The target is a PRC-barrel domain-containing protein from Streptomycetaceae.

Target sequence: MMLLTQALGRRVVAVDDASTLGTVSGFVVRPDGPQLAALRLRRPGGRSSVLSWARVRTVGADAVMVLSPEAAGKTSGDAVEEAGGPGLSRHAVRHGEVLGKRVLTDLGEDVGEVTDAEFDPGSGALLSVLVAGRTLDADTMTGLGSYALVVRAGAGQPPGSGGDPPDADGG

Starting minibinder sequence: SLEEISEEEFLKLVKRGRYKEAVERRKEVFKKMPEEELKQELGGYPSEVKKEIEKYVKEVRKQ

Predicted structure:
Amino acid sequence: MMLLTQALGRRVVAVDDASTLGTVSGFVVRPDGPQLAALRLRRPGGRSSVLSWARVRTVGADAVMVLSPEAAGKTSGDAVEEAGGPGLSRHAVRHGEVLGKRVLTDLGEDVGEVTDAEFDPGSGALLSVLVAGRTLDADTMTGLGSYALVVRAGAGQPPGSGGDPPDADGG
Amino acid sequence: SLEEISEEEFLKLVKRGRYKEAVERRKEVFKKMPEEELKQELGGYPSEVKKEIEKYVKEVRKQ
Repeated sequence: MMLLTQALGRRVVAVDDASTLGTVSGFVVRPDGPQLAALRLRRPGGRSSVLSWARVRTVGADAVMVLSPEAAGKTSGDAVEEAGGPGLSRHAVRHGEVLGKRVLTDLGEDVGEVTDAEFDPGSGALLSVLVAGRTLDADTMTGLGSYALVVRAGAGQPPGSGGDPPDADGG
Repeated sequence: SLEEISEEEFLKLVKRGRYKEAVERRKEVFKKMPEEELKQELGGYPSEVKKEIEKYVKEVRKQ
């Protein structure tokens, strides 16, 4: 298992020509489950691109390996949809960054922000999400969008945090 | 003269359980969103907010 922050800044290298394409700068998670969809890549010169998880060969201790330079898109624009893969909108790719994401329960309670997550470097599956010094099981995730990562109420929270029901006039 | 609210104001209303008002004040964001994109976005809202968004979009797109 690996933490997302351990993979941050890791070089992305193409096997075909041994070129360094850039460094890992972020992590896009699917909106519908705790699975990496893509990595964000910072290229020399400050340009960014998105690397579909499907194109990642290996997340090793020293580098992320892809087959060829084409695996990383040329810009953050039109290549974002292709890098995200089938069934994932441009909106979801742009807004699916998980590090720093606001975390809410499905009742609207503020949990904090994502500080890290534990993932399987082979499959890209998330196993846990770290929020405000707490570890939440990744299967408590109910969804992710532009606004928040949403988890089930009571996940990792002390007893009584949702004990004050809203009054009837909240309408 | 109600305008679209910021993300922070939206969250404040959601945190206080004012879901109908929150959705009403961000309705232009949801109205413009293509159906496929909206399905993927809805997971990022608490359950009651998601229900209000779905209700609103269903009514608007029926017209």

All structures and binding effects described here are predicted, and none is measured.

## Mutant 1

Q: Binder Glu41 hydrogen-bonds to target His91 and Ser146, and binder Ser47 shares a backbone hydrogen bond with target Asp106. Is p.Glu41Phe with p.Ser47Pro a predicted gain, loss or wash?

A: A large loss, and the starting design remains the current lead. No reliable complex emerges. Phenylalanine cannot replace glutamate's hydrogen bonds and proline lacks a backbone NH, so either substitution could be responsible.

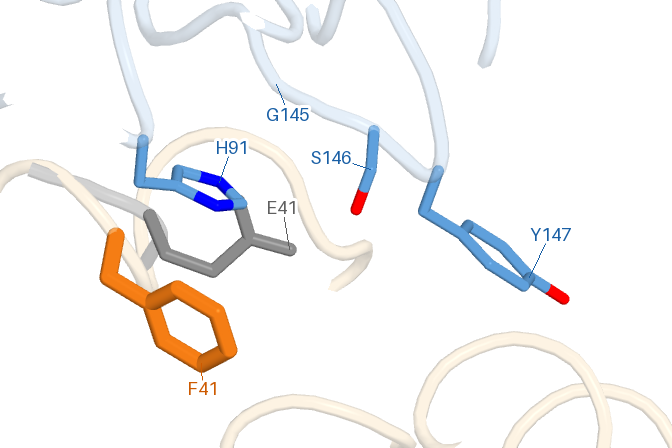
The p.Glu41Phe site with target His91, Ser146 and Tyr147 (old side chain gray, new orange, target residues blue). The close-ups each come from a single predicted structure, whose polar contacts are dashed; some don't hold up in repeat predictions, and the text doesn't count them.

## Mutant 2

Q: Lys15, in binder helix 1, grazes target Gly108 and Asp110. Is p.Lys15Glu predicted to strengthen or weaken binding?

A: Neither; predicted binding stays about the same, and the substitution is not kept. Glu15 sits near the likewise negative Asp110, but the contact may be too marginal for repulsion to matter.

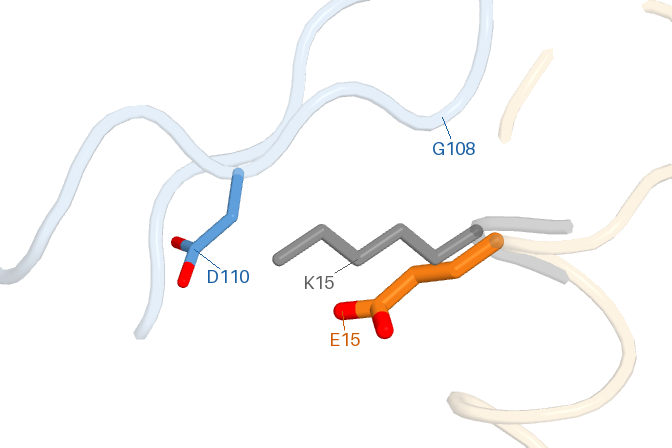
The p.Lys15Glu site with target Gly108 and Asp110.

## Mutant 3

Q: Binder loop residue Arg18 has no lasting target contact, while Gly44 in helix 3 skims target Leu144, Gly145, Tyr147 and Ala148. What do p.Arg18Leu and p.Gly44Ile do to predicted binding?

A: They weaken it greatly, leaving the binder's placement uncertain. Isoleucine probably lacks room where glycine approaches the target, though its effect is not isolated.

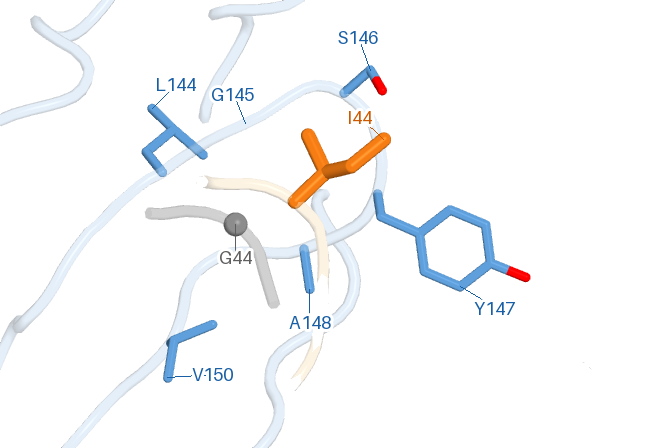
The p.Gly44Ile substitution overlaid on the earlier pose, with target Leu144 through Ala148 and Val150.

## Mutant 4

Q: Binder Val14 brushes target Gly108, and binder loop residue Pro46 rests against target Leu104, Asp106 and Gly108. Do p.Val14Thr and p.Pro46Asn give tighter or looser predicted binding than the current lead?

A: Much looser, with no dependable bound arrangement. Losing proline's rigid, nonpolar ring may unsettle the loop, although the polar threonine could contribute.

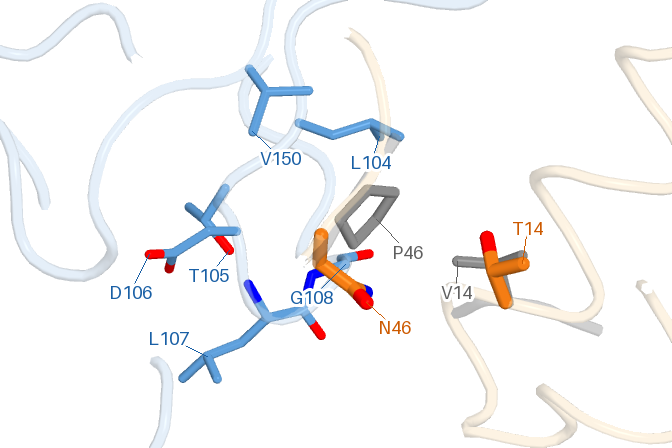
Both p.Pro46Asn and p.Val14Thr overlaid on the earlier pose, with target Leu104 through Gly108.

## Mutant 5

Q: Tyr19, in binder helix 2, lightly contacts target Leu107, and binder Glu41 bonds to target His91 and Ser146. Is the mutant with p.Tyr19Pro and p.Glu41Phe expected to bind less well than the current lead?

A: Yes, far less well, and it cannot be placed reliably. Proline may disrupt the helix, while phenylalanine again removes the hydrogen-bonding carboxylate.

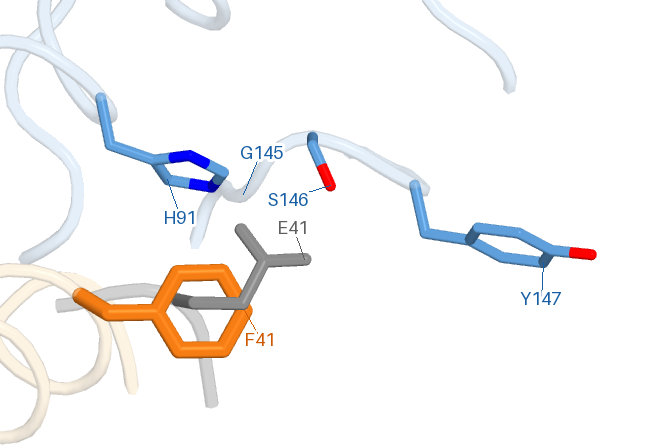
The p.Glu41Phe substitution overlaid on the earlier pose, with target His91, Ser146 and Tyr147.

## Mutant 6

Q: Leu11, in binder helix 1, contacts target Arg102 and Leu104, and its backbone bonds to target Tyr147. Binder loop residue Met33 just reaches target His91. True or false: p.Leu11Phe with p.Met33Leu changes predicted binding very little.

A: False; predicted binding improves, and this becomes the current lead. Phe11 lies against target Ser146 and Tyr147, and Leu33 against His91. Binder Glu37 gains contact with target Ser89, while binder Glu7 and Phe10 leave Tyr147. Better packing from either substitution could explain the gain.

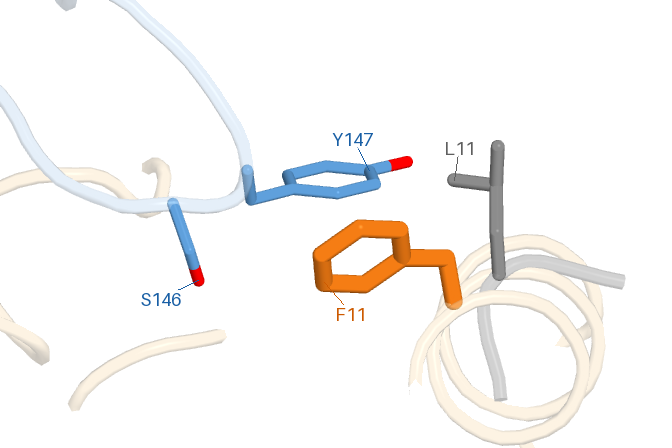
The p.Leu11Phe site with target Ser146 and Tyr147, the old binder overlaid on the new pose.

## Mutant 7

Q: Binder Leu2 has no consistent target contact, and binder Lys15 now grazes target Tyr147. Is p.Leu2Glu with p.Lys15Glu a predicted gain, loss or wash?

A: A gain, and both join the current lead. Glu2 stays unengaged, while Glu15 forms a salt bridge with target Arg102 and leans on Tyr147, hydrogen-bonding to it. The earlier neutral result for p.Lys15Glu suggests that its value depends on the surrounding interface, though Glu2 may also contribute.

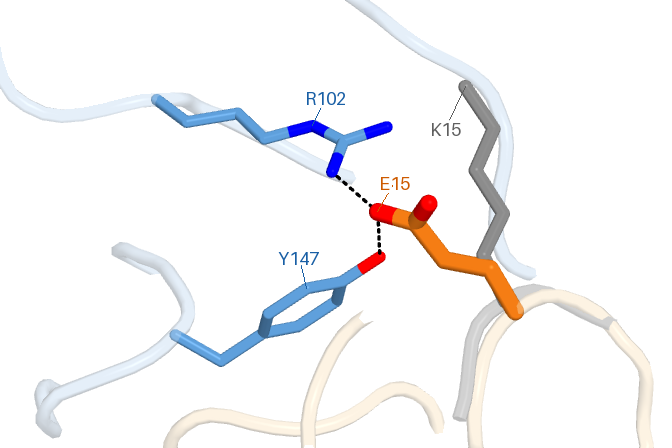
The p.Lys15Glu site with target Arg102 and Tyr147.

## Mutant 8

Q: Glu7, in binder helix 1, has only glancing contact with target His95 and Ser146. Is p.Glu7Arg predicted to strengthen or weaken binding?

A: It is predicted to weaken binding sharply, with no trustworthy complex. Arginine's length or positive charge may be unsuitable, but such faint original contacts explain little.

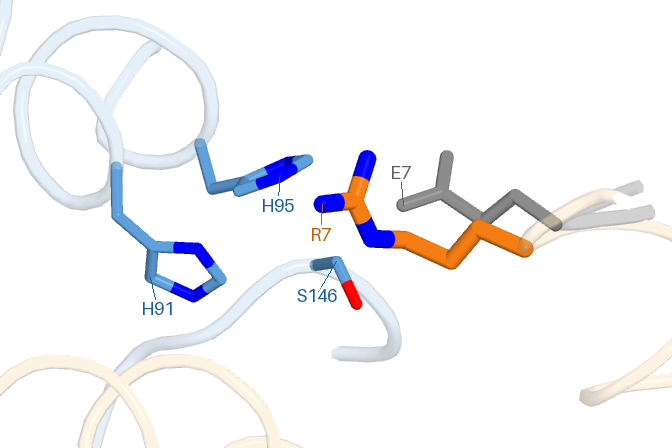
The p.Glu7Arg substitution overlaid on the earlier pose, with target His91, His95 and Ser146.

## Mutant 9

Q: In binder helix 3, Glu37 lies against target Ser89 and His91, and Glu41 bonds to target His91 and Ser146. What do p.Glu37Phe and p.Glu41Ile do to predicted binding?

A: They weaken it severely, and the binding mode becomes uncertain. Two hydrophobic side chains probably leave this polar patch short of hydrogen-bond partners.

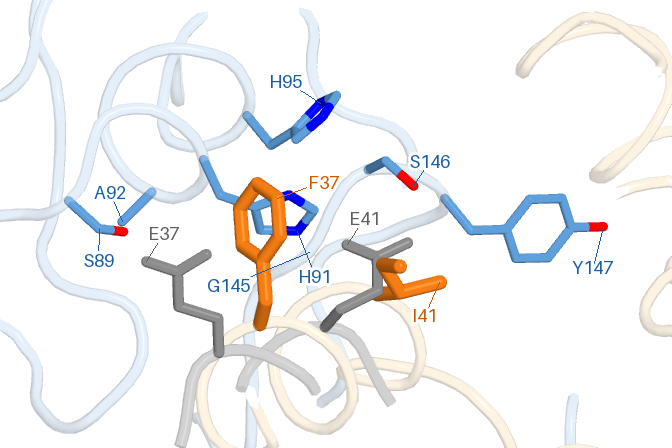
Both p.Glu41Ile and p.Glu37Phe overlaid on the earlier pose, with target Ser89, His91 and Ser146.

## Mutant 10

Q: Gln40, in binder helix 3, rests on target Pro31. Does p.Gln40Glu make predicted binding tighter or looser?

A: Tighter, and this becomes the current lead. Glu40 keeps the Pro31 contact and hydrogen-bonds to target Ser89, as Gln40 does in the starting design. The carboxylate, a stronger acceptor, plausibly outweighs the packing that binder Leu33 and Glu41 lose with target His91 and Ser146, respectively.

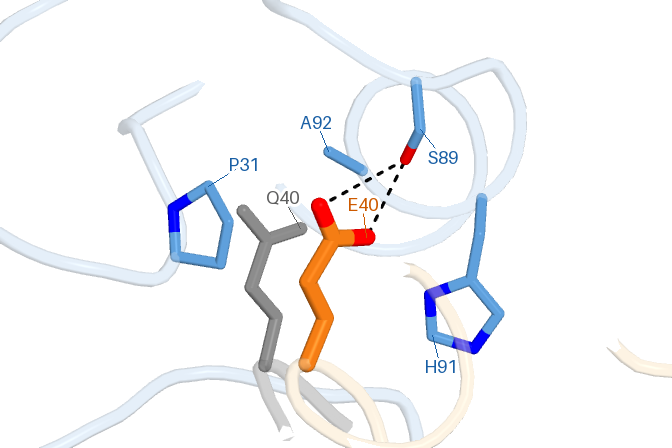
The p.Gln40Glu site with target Pro31, Ser89, His91 and Ala92.

## Mutant 11

Q: Binder Phe11 contacts target Ser146 and Tyr147, and Ser47, in binder helix 4, bonds to the backbone of target Asp106. Is the mutant with p.Phe11Ile and p.Ser47Lys expected to bind less well than the current lead?

A: Yes, much less well. Ile11 retains only Tyr147. Lys47 keeps the backbone-to-backbone bond and trades serine's side-chain bond for packing and a salt bridge with Asp106. The new ion pair apparently cannot offset what is lost.

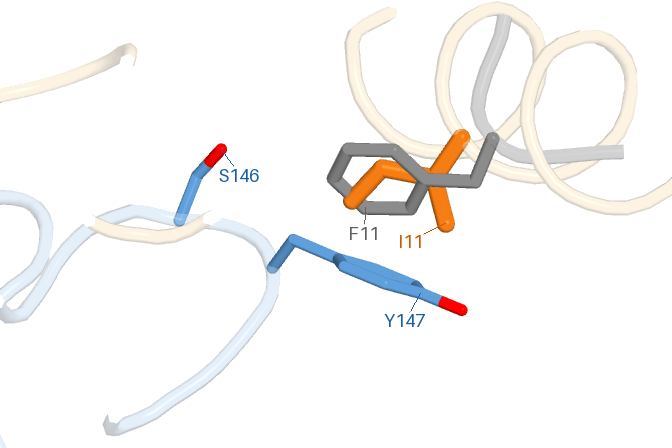
The p.Phe11Ile site with target Ser146 and Tyr147.

## Mutant 12

Q: Binder Phe11 spans target Ser146 and Tyr147. True or false: p.Phe11Val alone changes predicted binding very little.

A: False; predicted binding deteriorates greatly. Val11 reaches only Tyr147, and binder Glu37 leaves target Ser89, although binder Glu7 gains a hydrogen bond to target His95. Like isoleucine, valine seems unable to cover the surface that the aromatic ring does.

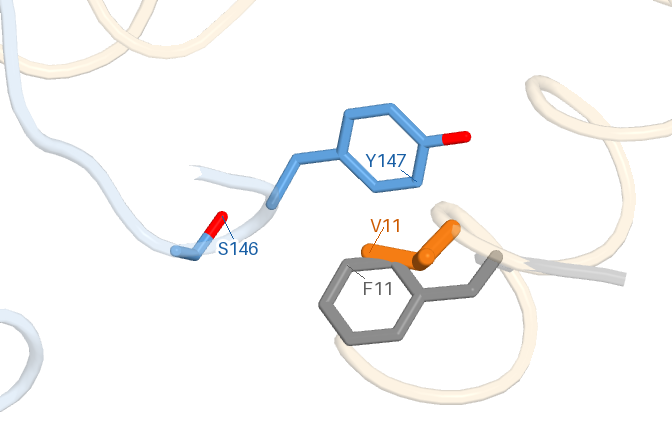
The p.Phe11Val site with target Ser146 and Tyr147.

## Mutant 13

Q: In binder helix 3, Glu36 has no persistent target partner, while Glu37 meets target Ser89 and His91. Is p.Glu36Thr with p.Glu37Leu a predicted gain, loss or wash?

A: A large loss. Thr36 remains unengaged and Leu37 scarcely reaches Ser89. Binder Glu41 loses its packing against His91, and binder Glu15 its hydrogen bond to target Tyr147. Glu37 may help seat the helix, or threonine may destabilize it.

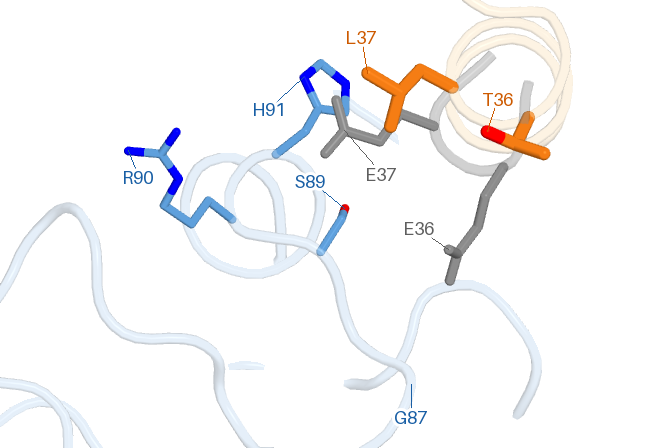
The p.Glu37Leu and p.Glu36Thr sites with target Ser89, Arg90 and His91.

## Mutant 14

Q: Binder Glu37 contacts target Ser89 and His91, and binder Glu40 touches target Pro31 and bonds to Ser89. Are p.Glu37Ala and p.Glu40Asn together predicted to strengthen or weaken binding?

A: They are predicted to weaken it. Ala37 only brushes its partners, and Asn40 keeps Pro31 without the Ser89 bond. Both side chains are probably too short, although binder Leu33 and Glu41 regain packing with target His91 and Ser146.

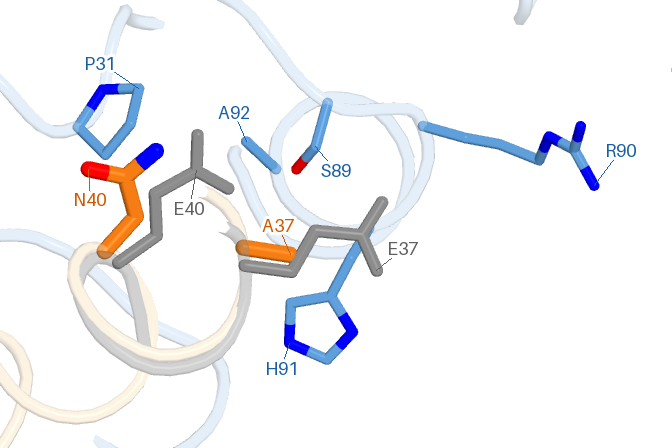
The p.Glu40Asn and p.Glu37Ala sites with target Pro31, Ser89 and His91.

## Mutant 15

Q: Binder Glu7 sits just within reach of target His95 and Ser146. What does p.Glu7Tyr do to predicted binding?

A: It weakens it greatly. Tyr7 presses against both residues and hydrogen-bonds to His95, while binder Pro46 loses contact with target Asp106. These contacts do not explain so large a loss. As with arginine, added bulk or lost negative charge may matter.

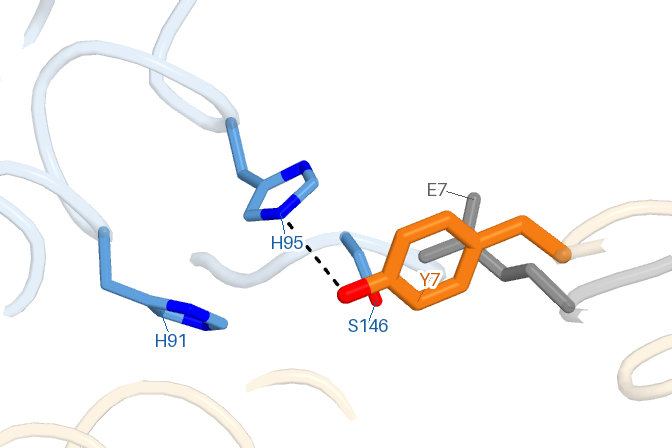
The p.Glu7Tyr site with target His91, His95 and Ser146.

## Mutant 16

Q: Binder Glu40 rests on target Pro31 and bonds to target Ser89. Does p.Glu40Thr give tighter or looser predicted binding than the current lead?

A: Far looser. Thr40 nestles against target Pro31, His91 and Ala92 but lacks the Ser89 bond, and binder Phe11, Glu15 and Glu37 each lose some packing. As with asparagine, the shorter, neutral side chain seems a poor partner for Ser89.

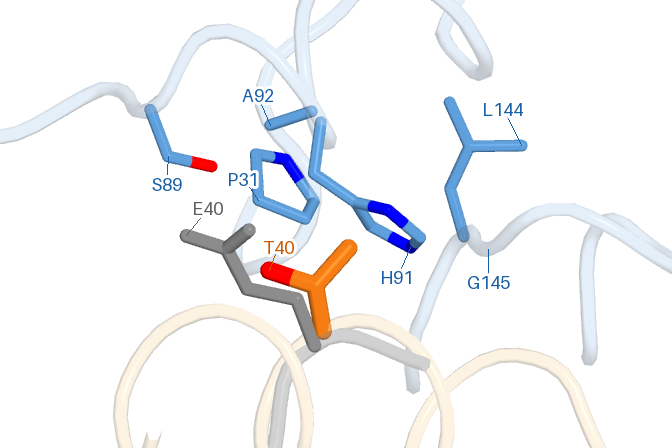
The p.Glu40Thr site with target Pro31, Ser89, His91 and Ala92.

## Mutant 17

Q: Binder Glu37 meets target Ser89 and His91, and binder Glu41 bonds to target His91 and Ser146. Is the mutant with p.Glu37Asp and p.Glu41Arg expected to bind less well than the current lead?

A: Yes, far less well. Neither new residue holds onto the target, and the binder shifts, gaining bonds to the target backbone at Leu107 and Leu144 while its Glu15 loses its salt bridge and hydrogen bond. Shortening one side chain and reversing the other's charge probably dislodges helix 3.

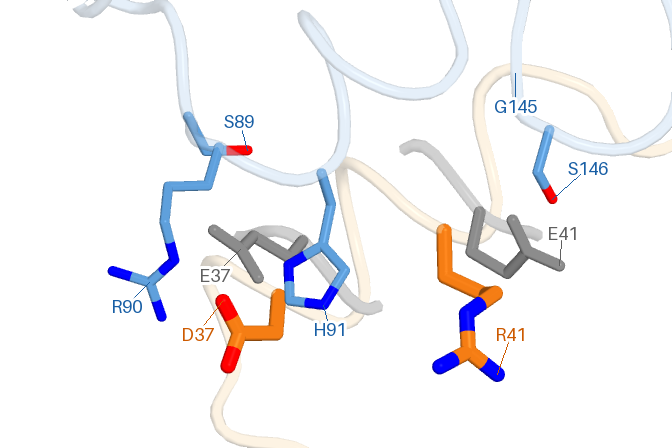
The p.Glu41Arg and p.Glu37Asp sites with target Ser89, His91 and Ser146.

## What the predictions favor

The best design is mutant 10, which carries p.Leu2Glu, p.Leu11Phe, p.Lys15Glu, p.Met33Leu and p.Gln40Glu. It is predicted to bind far better than the starting design, with a confidently modelled interface.

Final sequence: SEEEISEEEFFKLVERGRYKEAVERRKEVFKKLPEEELKEELGGYPSEVKKEIEKYVKEVRKQ

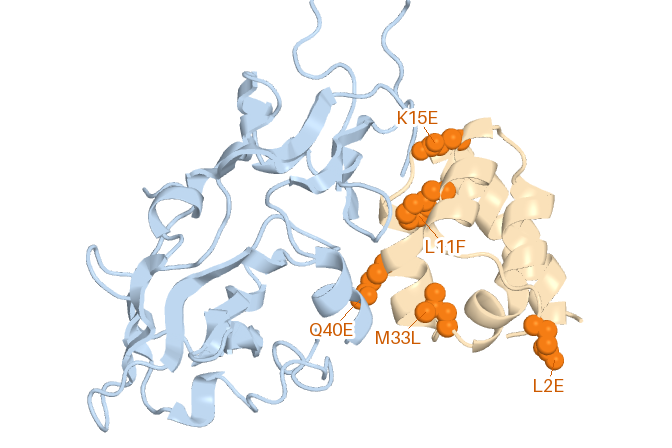
The final complex, with the target pale blue, the binder pale orange and side chains that differ from the start as orange spheres.

On binder helix 1, the predictions favor an aromatic ring at position 11 against target Ser146 and Tyr147, and glutamate at 15 where it can reach target Arg102 and Tyr147. On helix 3, they favor glutamates at 37, 40 and 41, facing the polar patch of target Ser89, His91 and Ser146. Single substitutions support Phe11 and Glu40 directly, whereas support for Glu15, Glu37 and Glu41 comes from paired changes.

The next binder segment appears best preserved: Gly44 and Ser47 bond to the target backbone at Ala148 and Asp106, Tyr45 meets target Tyr147, and Pro46 covers target Leu104, Asp106 and Gly108.

The predictions disfavor shorter, hydrophobic or positive replacements for the three interface glutamates of helix 3, smaller branched side chains at 11, arginine or tyrosine at 7, and probably bulk at 44.